The site on the ribonuclease P protein component from Terriglobales poses a mixed chemical problem: positively charged side chains lie among aromatic rings, aliphatic groups and exposed loop backbone, and a binder has to compensate for the water it displaces from them. The binder here is a helical minibinder of 70 residues. All structures and binding effects described are computed predictions, not experimental observations.

Target sequence: MPTPTPNALLRLRKHADYQRVYTSSRKQFSKQMSFFFSIRPEGRRSDTPGPRVGLTVGKVLGKAVDRNRIKRRLRECVRHHAQTLTHPVDVILHPRRTVLELESGHLEREIAQIFRTIQTTLNKAALQ

Starting binder sequence: QSPEDRAIQLLIRLFFAAYDNGGRASEESLRTMRAIYDFFKRTGSEDGLEFMDFFGEKNPRLIAAVMAAQ

The two are predicted to dock like this:
Amino acid sequence: MPTPTPNALLRLRKHADYQRVYTSSRKQFSKQMSFFFSIRPEGRRSDTPGPRVGLTVGKVLGKAVDRNRIKRRLRECVRHHAQTLTHPVDVILHPRRTVLELESGHLEREIAQIFRTIQTTLNKAALQ
Amino acid sequence: QSPEDRAIQLLIRLFFAAYDNGGRASEESLRTMRAIYDFFKRTGSEDGLEFMDFFGEKNPRLIAAVMAAQ
């Protein structure tokens, strides 16, 4: 069964949610980006049962055209791999400048690996 | 966790504390954020400068105060 409409349900939008993820987790590393993730507290799960993904893309990554292109490419990759995440997790992605020149297939594989790492970590925590 | 990552986490906490306080921070917090910025510049921390830039866009007055702190 396909996942529900992803755009409204898959975005981390509110400032307070970014704050919570940043302050309740540690920065983790991938080749082309840093990422944070945190399970939503029990009281905050009524909005959406699945993953939400936010992007942090600052002006140091380039002009607005470059930043919008990075966001678009990342959102496509996130949408393609969201089903890997079966927990109510909030994720923030911080792309590095190297993403500007990264081939799309490589970006896809990196997002897939990040999501597998998150899912594995959450699965282990659930068993404990 | 590296000194860079600890500085990023502290920056994040201070920025959100200011956000929760109407966008204002104490003089001590401003000096601390300035010291963190100087650390990122001195060490060439791309991640740290990216966080500083991202939060600065969210609160331009706060960043101006941070840069003016001594």

At the start, binder helix 1 lies against target H15, Q19, Y22 and K27, while helix 3 runs across the target's strands to the loop around K59 and V60. Each design is made from the running best, initially the starting binder, and mutated positions always refer to the binder.

The first design combines D to L at position 5, Y to T at position 19 and D to V at position 53. Binder D5 forms a salt bridge with target K27 and touches F29, Y19 rests on target H15, and D53 hydrogen-bonds to the backbone of target K59 and V60. The predicted interface is likely worse than that of the running best. No reliable pose emerges, so contacts cannot explain the decline.

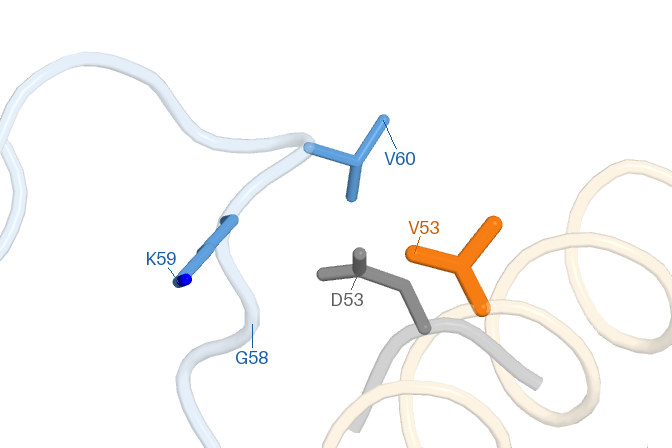
D to V at position 53 beside target G58, K59 and V60, with the old side chain gray, the new one orange and target residues blue. Throughout, dashed lines are the polar contacts of just the one model drawn; the text follows the consensus of the predictions, so the two can differ.

The second design makes E to Y at position 50, where the glutamate bonds to the backbone of target G58 and touches V60. With this mutation, the binder's hold is predicted to tighten greatly, and the design becomes the running best. The tyrosine bonds to the backbone of target T56 and P95 and lies against V60 and L61. A neutral residue that serves both backbone and aliphatic groups probably costs less to bury here than a carboxylate.

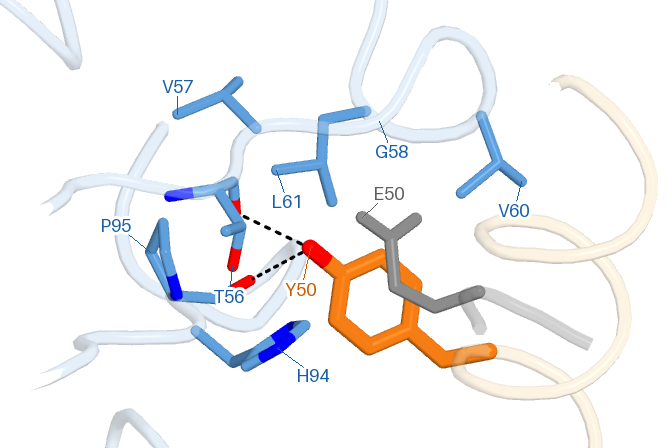
E to Y at position 50 among target T56, V60, L61 and P95.

Next come D to Y at position 5, Y to T at position 50 and F to L at position 54. Binder D5 pairs with target K27, Y50 makes the contacts just described, and F54 covers target T56, G58 and H94. In the model, this binder falls far short of the running best. Its placement is uncertain, and the loss cannot be assigned to one mutation.

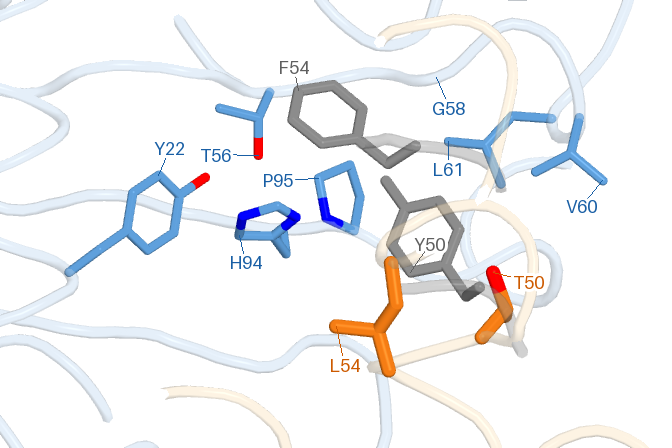
Y to T at position 50 and F to L at position 54, laid onto the earlier design's pose, near target T56, V60 and H94.

The fourth design carries F to Y at position 15, Y to M at position 50 and G to E at position 56. Of the old residues, only Y50 engages the target steadily, at T56, V60, L61 and P95. This binder is predicted to bind more strongly than the running best, and all three mutations are carried forward. Binder Y15 touches and hydrogen-bonds to target H15, M50 lies along target T56 to G58, V60 and L61, and E56 pairs with target K59. Binder E46 also gains contacts with target V60, L61 and R97. Any of these could contribute.

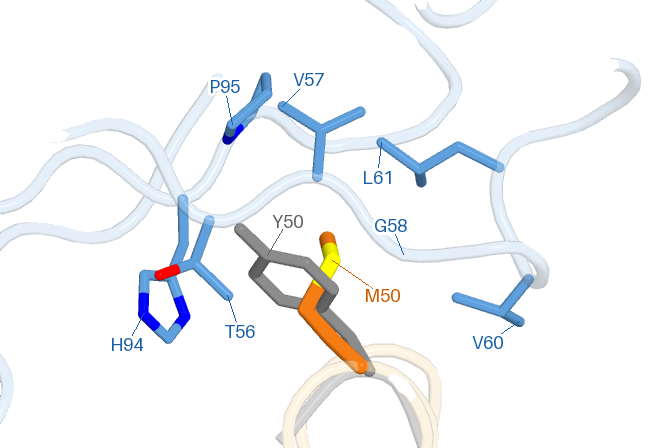
Y to M at position 50, with the old binder laid onto the new pose, near target T56, V57, G58, V60 and L61.

The mutation D to Q at position 53 replaces an aspartate that sits against target G58 and K59 and bonds to the backbone of K59 and V60. Taken alone, it is expected to make binding less tight. The glutamine keeps those bonds, but the salt bridges from binder E46 to target R97 and binder E56 to target K59 disappear. A short, charged side chain may fit this loop better.

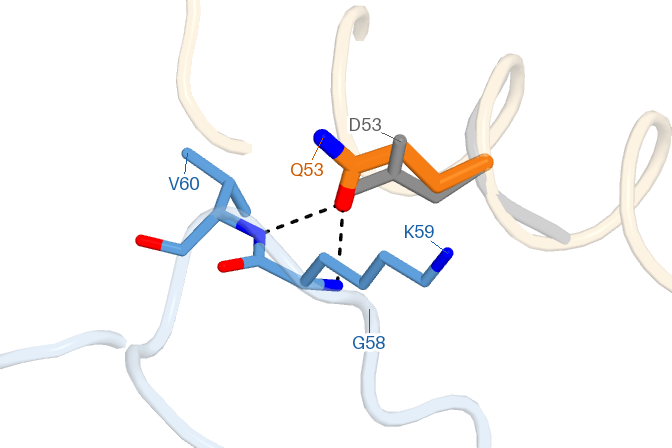
D to Q at position 53 beside target G58, K59 and V60.

The sixth design joins Q to N at position 9, E to V at position 46 and D to T at position 53. Binder Q9 grazes target R26, E46 contacts target V60, L61 and R96 and pairs with R97, and D53 holds the loop backbone. Under these mutations, predicted affinity drops sharply. Binder N9 has no stable partner, V46 only brushes target V60 and L61, and T53 bonds to target K59 but not V60. Lost polar anchoring along helix 3 is a plausible cause.

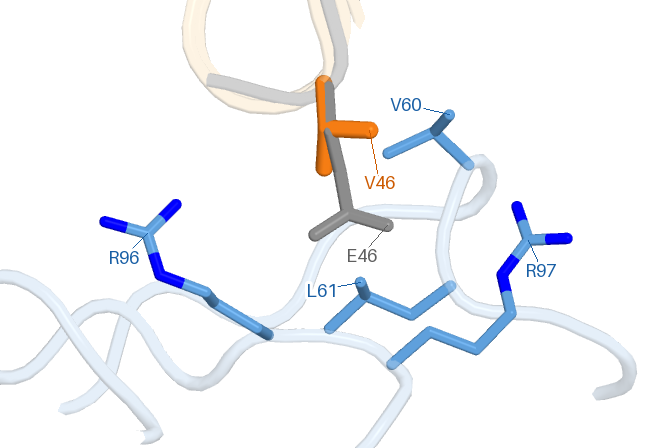
E to V at position 46 near target V60, L61, R96 and R97.

The mutation E to D at position 56 shortens the side chain that pairs with target K59. The modelled interface is likely about as good as that of the running best, which keeps E56. The aspartate makes no lasting contact, suggesting that this salt bridge adds little.

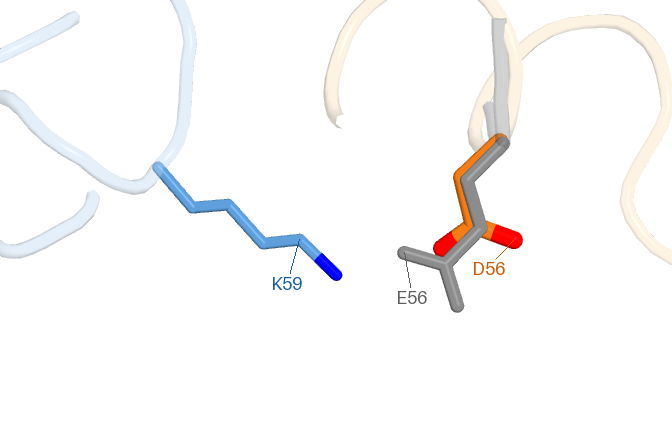
E to D at position 56 near target K59.

The eighth design has D to F at position 5, F to K at position 16 and F to A at position 54. Binder D5 pairs with target K27, F16 rests on target H15, Q19 and Y22, and F54 now meets target H15, Y18, Y22 and T56. With these mutations, the binder's hold is expected to loosen greatly. The model finds no dependable arrangement, so damage from removing the aromatic cover of the target helix remains a conjecture.

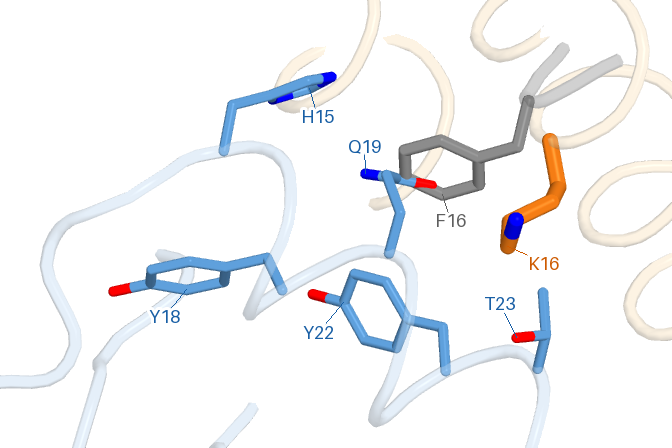
F to K at position 16 near target H15, Q19 and Y22.

The mutation Y to H at position 15 exchanges the ring that touches and hydrogen-bonds to target H15. As computed, this binder underperforms the running best by a wide margin. The new histidine finds no steady partner, and binder E46 loses its packing with target V60 and L61 and its salt bridge to R97. The smaller ring probably cannot span the distance that the tyrosine hydroxyl reaches.

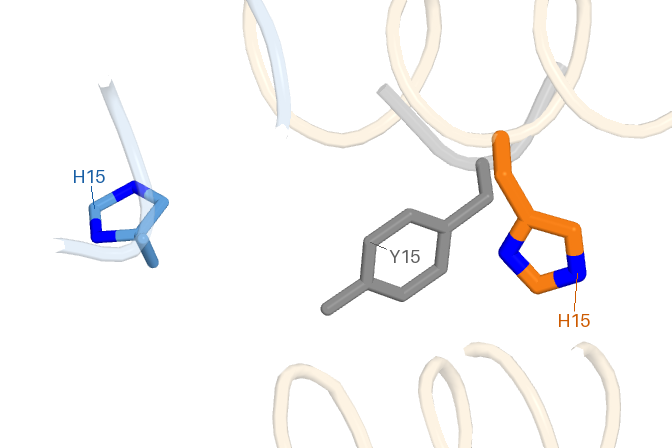
Y to H at binder position 15 opposite target H15.

The tenth design brings together Y to S at position 19, M to R at position 50 and E to Q at position 56. The old residues contact target H15, the stretch from T56 to L61, and K59, respectively. This binder is predicted to bind far more weakly than the running best. Binder S19 and Q56 disengage, while R50 bonds to the backbone of target T56 and P95, as tyrosine does, but leaves V60 and L61. A positive charge may be unwelcome on this basic surface, though its effect is not isolated.

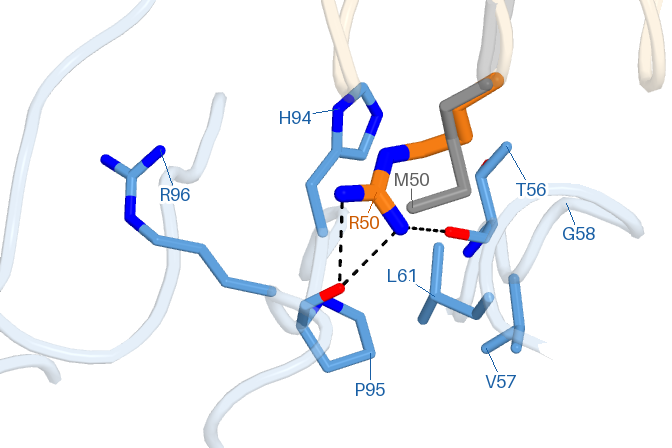
M to R at position 50 near target T56, H94, P95 and R96.

Another design combines F to L at position 16, E to M at position 46 and L to E at position 49. Binder F16 covers target H15, Q19 and Y22, E46 links the target's V60 loop to R97, and L49 touches target V60. Taken together, the mutations are expected to leave binding much less tight. Binder L16 reaches only target Q19, M46 lacks the polar bonds to target R97, and E49 still touches target V60. Both the missing ring and the missing carboxylate may matter.

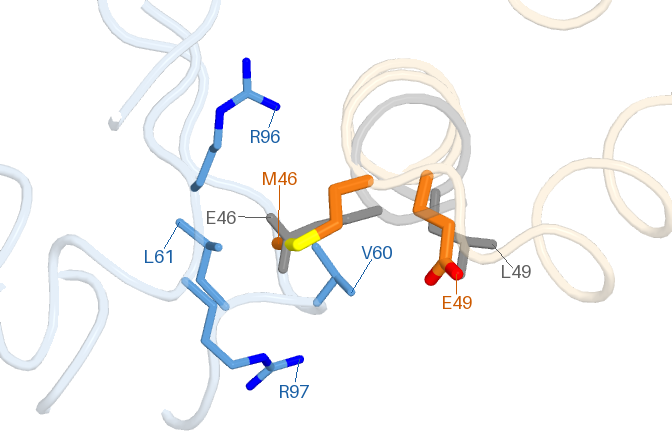
E to M at position 46 and L to E at position 49 near target V60, L61, R96 and R97.

The twelfth design makes D to K at position 5, E to I at position 46 and K to Q at position 58. Binder D5 and E46 pair with target K27 and R97, respectively, and K58 leans on target H15. Computed affinity moves steeply downward. Binder K5 has no stable contact, I46 retains only target V60, and Q58 stays on target H15. Removing acids that face basic target residues is the likely cost.

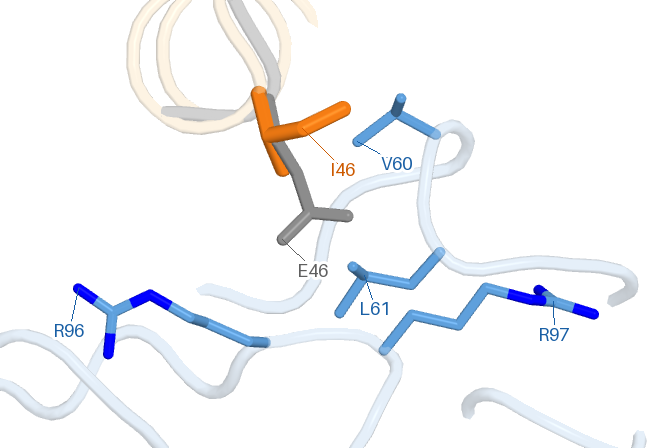
E to I at position 46 near target V60, L61, R96 and R97.

Next are Q to E at position 9, I to V at position 12 and D to Y at position 53. Binder Q9 grazes target R26, I12 rests on target Y22, and D53 bonds to the loop backbone. The predicted interface is likely poorer than that of the running best. Binder E9 remains marginal, V12 only skims target Y22 and T23, and Y53 touches target K59 and V60 without hydrogen bonds. Looser packing and unsatisfied backbone could each contribute.

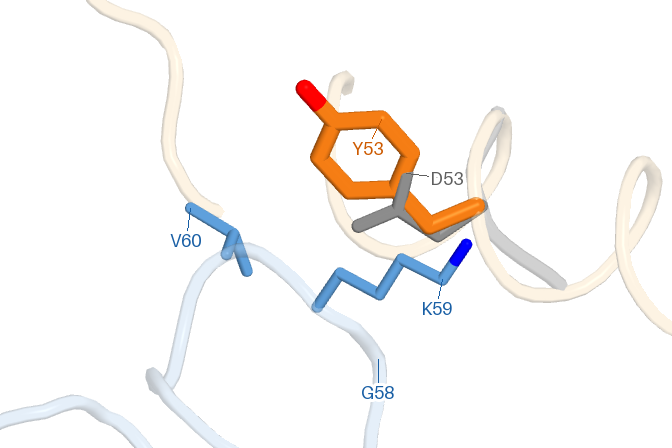
D to Y at position 53 beside target G58, K59 and V60.

The fourteenth design carries D to G at position 47, F to E at position 51 and D to E at position 53. Binder D47 pairs with target K27, F51 nestles among target Y22, F36 and H94, and D53 bonds to target K59 and V60. With these mutations, the modelled hold loosens markedly. Binder G47 loses the salt bridge, E51 hydrogen-bonds to target Y22 and H94 but leaves F36, and E53 lacks the bond to target V60. The new bonds may not repay the cost of placing a charge among aromatic rings.

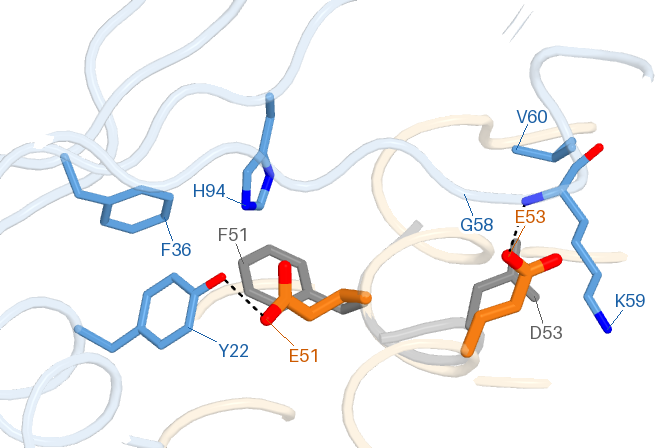
D to E at position 53 and F to E at position 51 near target Y22, F36, K59 and H94.

The following design combines Y to R at position 19, D to E at position 53 and E to G at position 56. Binder Y19 rests on target H15, while D53 and E56 both engage target K59. By prediction, this binder substantially underperforms the running best. Binder R19 keeps target H15 and bonds to Q19, but E53 again misses target V60, G56 disengages, and E46 loses packing with target V60, L61 and R97. A poorer seating of helix 3 may be responsible.

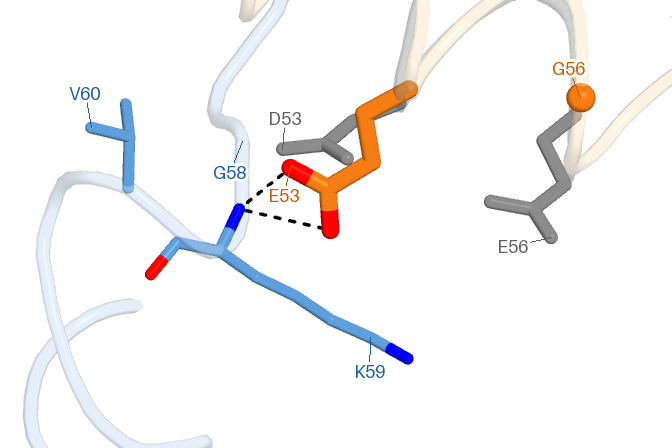
D to E at position 53 and E to G at position 56 beside target G58, K59 and V60.

The sixteenth design has D to F at position 5, Y to F at position 15 and D to A at position 53. The old residues make polar contacts with target K27, H15 and the backbone of K59 and V60, respectively. This binder is expected to bind far more weakly than the running best. No trustworthy pose is available to show which loss matters most.

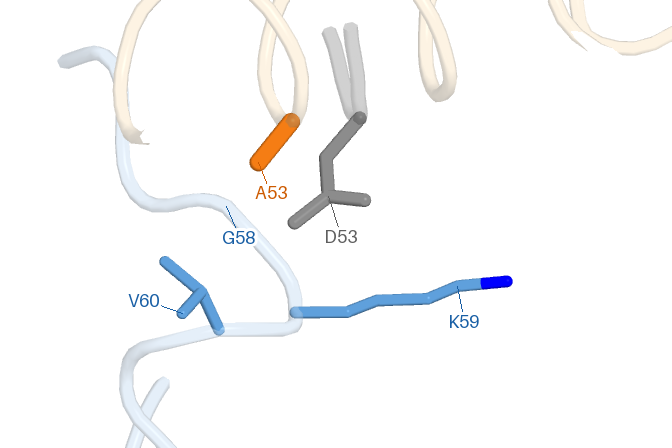
D to A at position 53 beside target G58, K59 and V60.

Another design joins D to N at position 20, M to Q at position 50 and F to L at position 51. Binder D20 bonds to target Q19, M50 lines the target's V60 loop, and F51 contacts target Y22, F36 and H94. Taken as a whole, this variant may well bind more tightly according to the model, and it becomes the running best. Binder Q50 retains most of the loop packing and bonds to the backbone of target G58 and P95, whereas N20 only grazes target Q19 and L51 keeps just target Y22. Elsewhere, binder E4 pairs with target K27 and D47 bonds to target H94. The added polar contacts may outweigh the lost packing, but no mutation is tested separately.

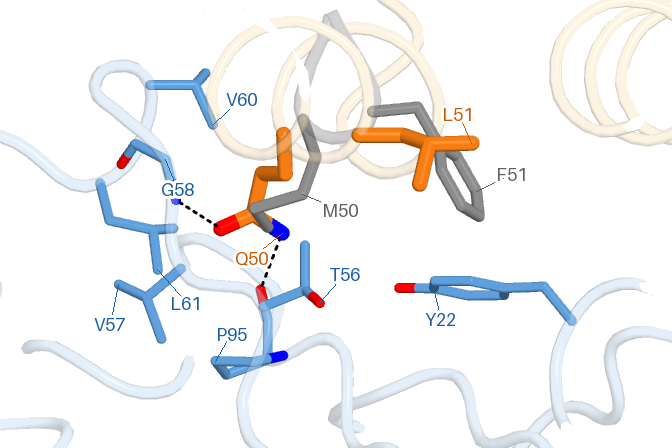
M to Q at position 50 and F to L at position 51 near target Y22, G58, V60 and P95.

The mutation Q to F at position 50 replaces the amide that bonds to the backbone of target G58 and P95. Under this mutation, predicted affinity moves downward. The ring packs broadly, adding target T56 and H94, but cannot make those hydrogen bonds. Satisfying the backbone therefore seems to matter more here than extra nonpolar contact.

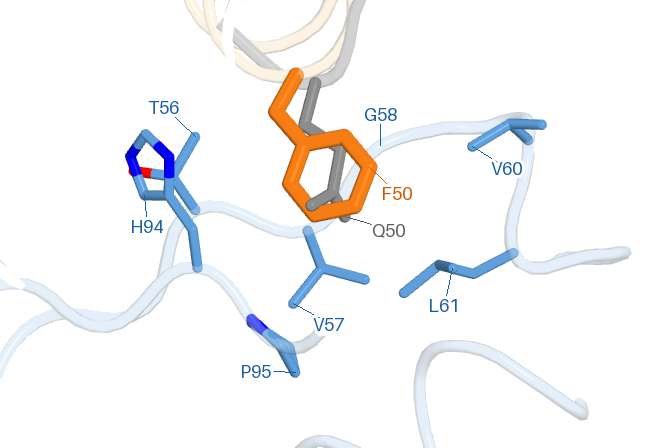
Q to F at position 50 among target T56, G58, V60, H94 and P95.

The mutation E to N at position 56 removes the charge that pairs with target K59. The predicted interface is likely on a par with that of the running best, which stays unchanged. The asparagine has no persistent contact, again suggesting that this salt bridge is dispensable.

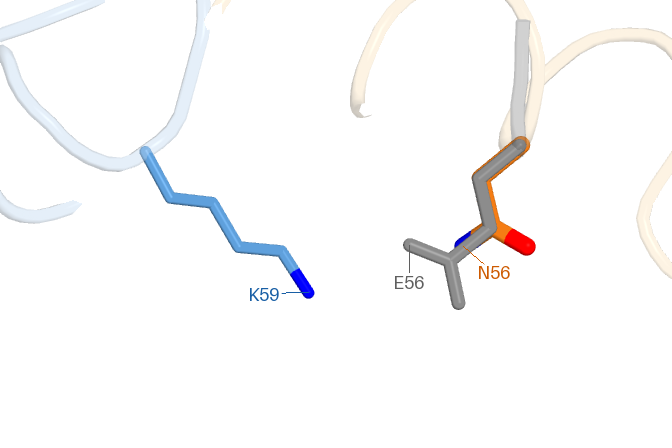
E to N at position 56 near target K59.

The best design overall is the seventeenth, which differs from the start by Y15, N20, Q50, L51 and E56. It is predicted to bind far better than the starting binder, and its interface is modelled with confidence.

Final binder sequence: QSPEDRAIQLLIRLYFAAYNNGGRASEESLRTMRAIYDFFKRTGSEDGLQLMDFFEEKNPRLIAAVMAAQ

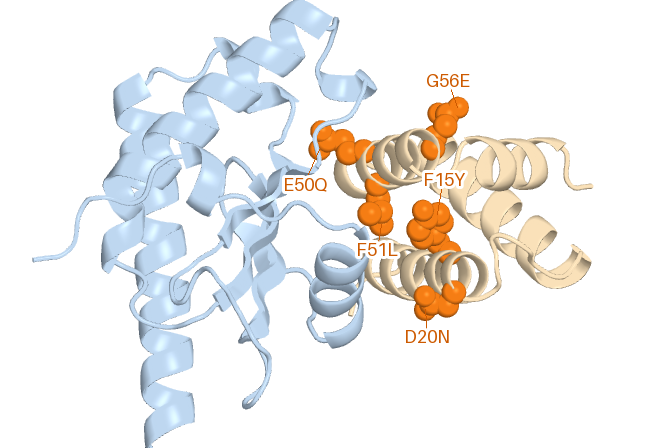
The whole final complex, with the target pale blue, the binder pale orange and side chains that differ from the start as orange spheres.

The predictions favor a binder that combines packing with well-placed hydrogen bonds. Single mutations give the clearest evidence: tyrosine over histidine at position 15 to reach target H15, aspartate over glutamine at position 53 against the target's K59 loop, and, at position 50, a neutral side chain that lies against target V60 and L61 and preferably also bonds to the backbone, as glutamine and tyrosine do. Combined mutations suggest, less firmly, keeping acids at positions 5 and 47 for target K27 and at position 46 for target R97, aromatic rings at positions 16, 19 and 54 around target H15, and nonpolar residues at positions 12 and 51 against target Y22. Position 56 accepts glutamate, aspartate or asparagine about equally. The predictions disfavor designs that replace binder D53, strip the acids facing target K27 and R97, shrink the aromatic cover, or put a charge at position 50 or 51.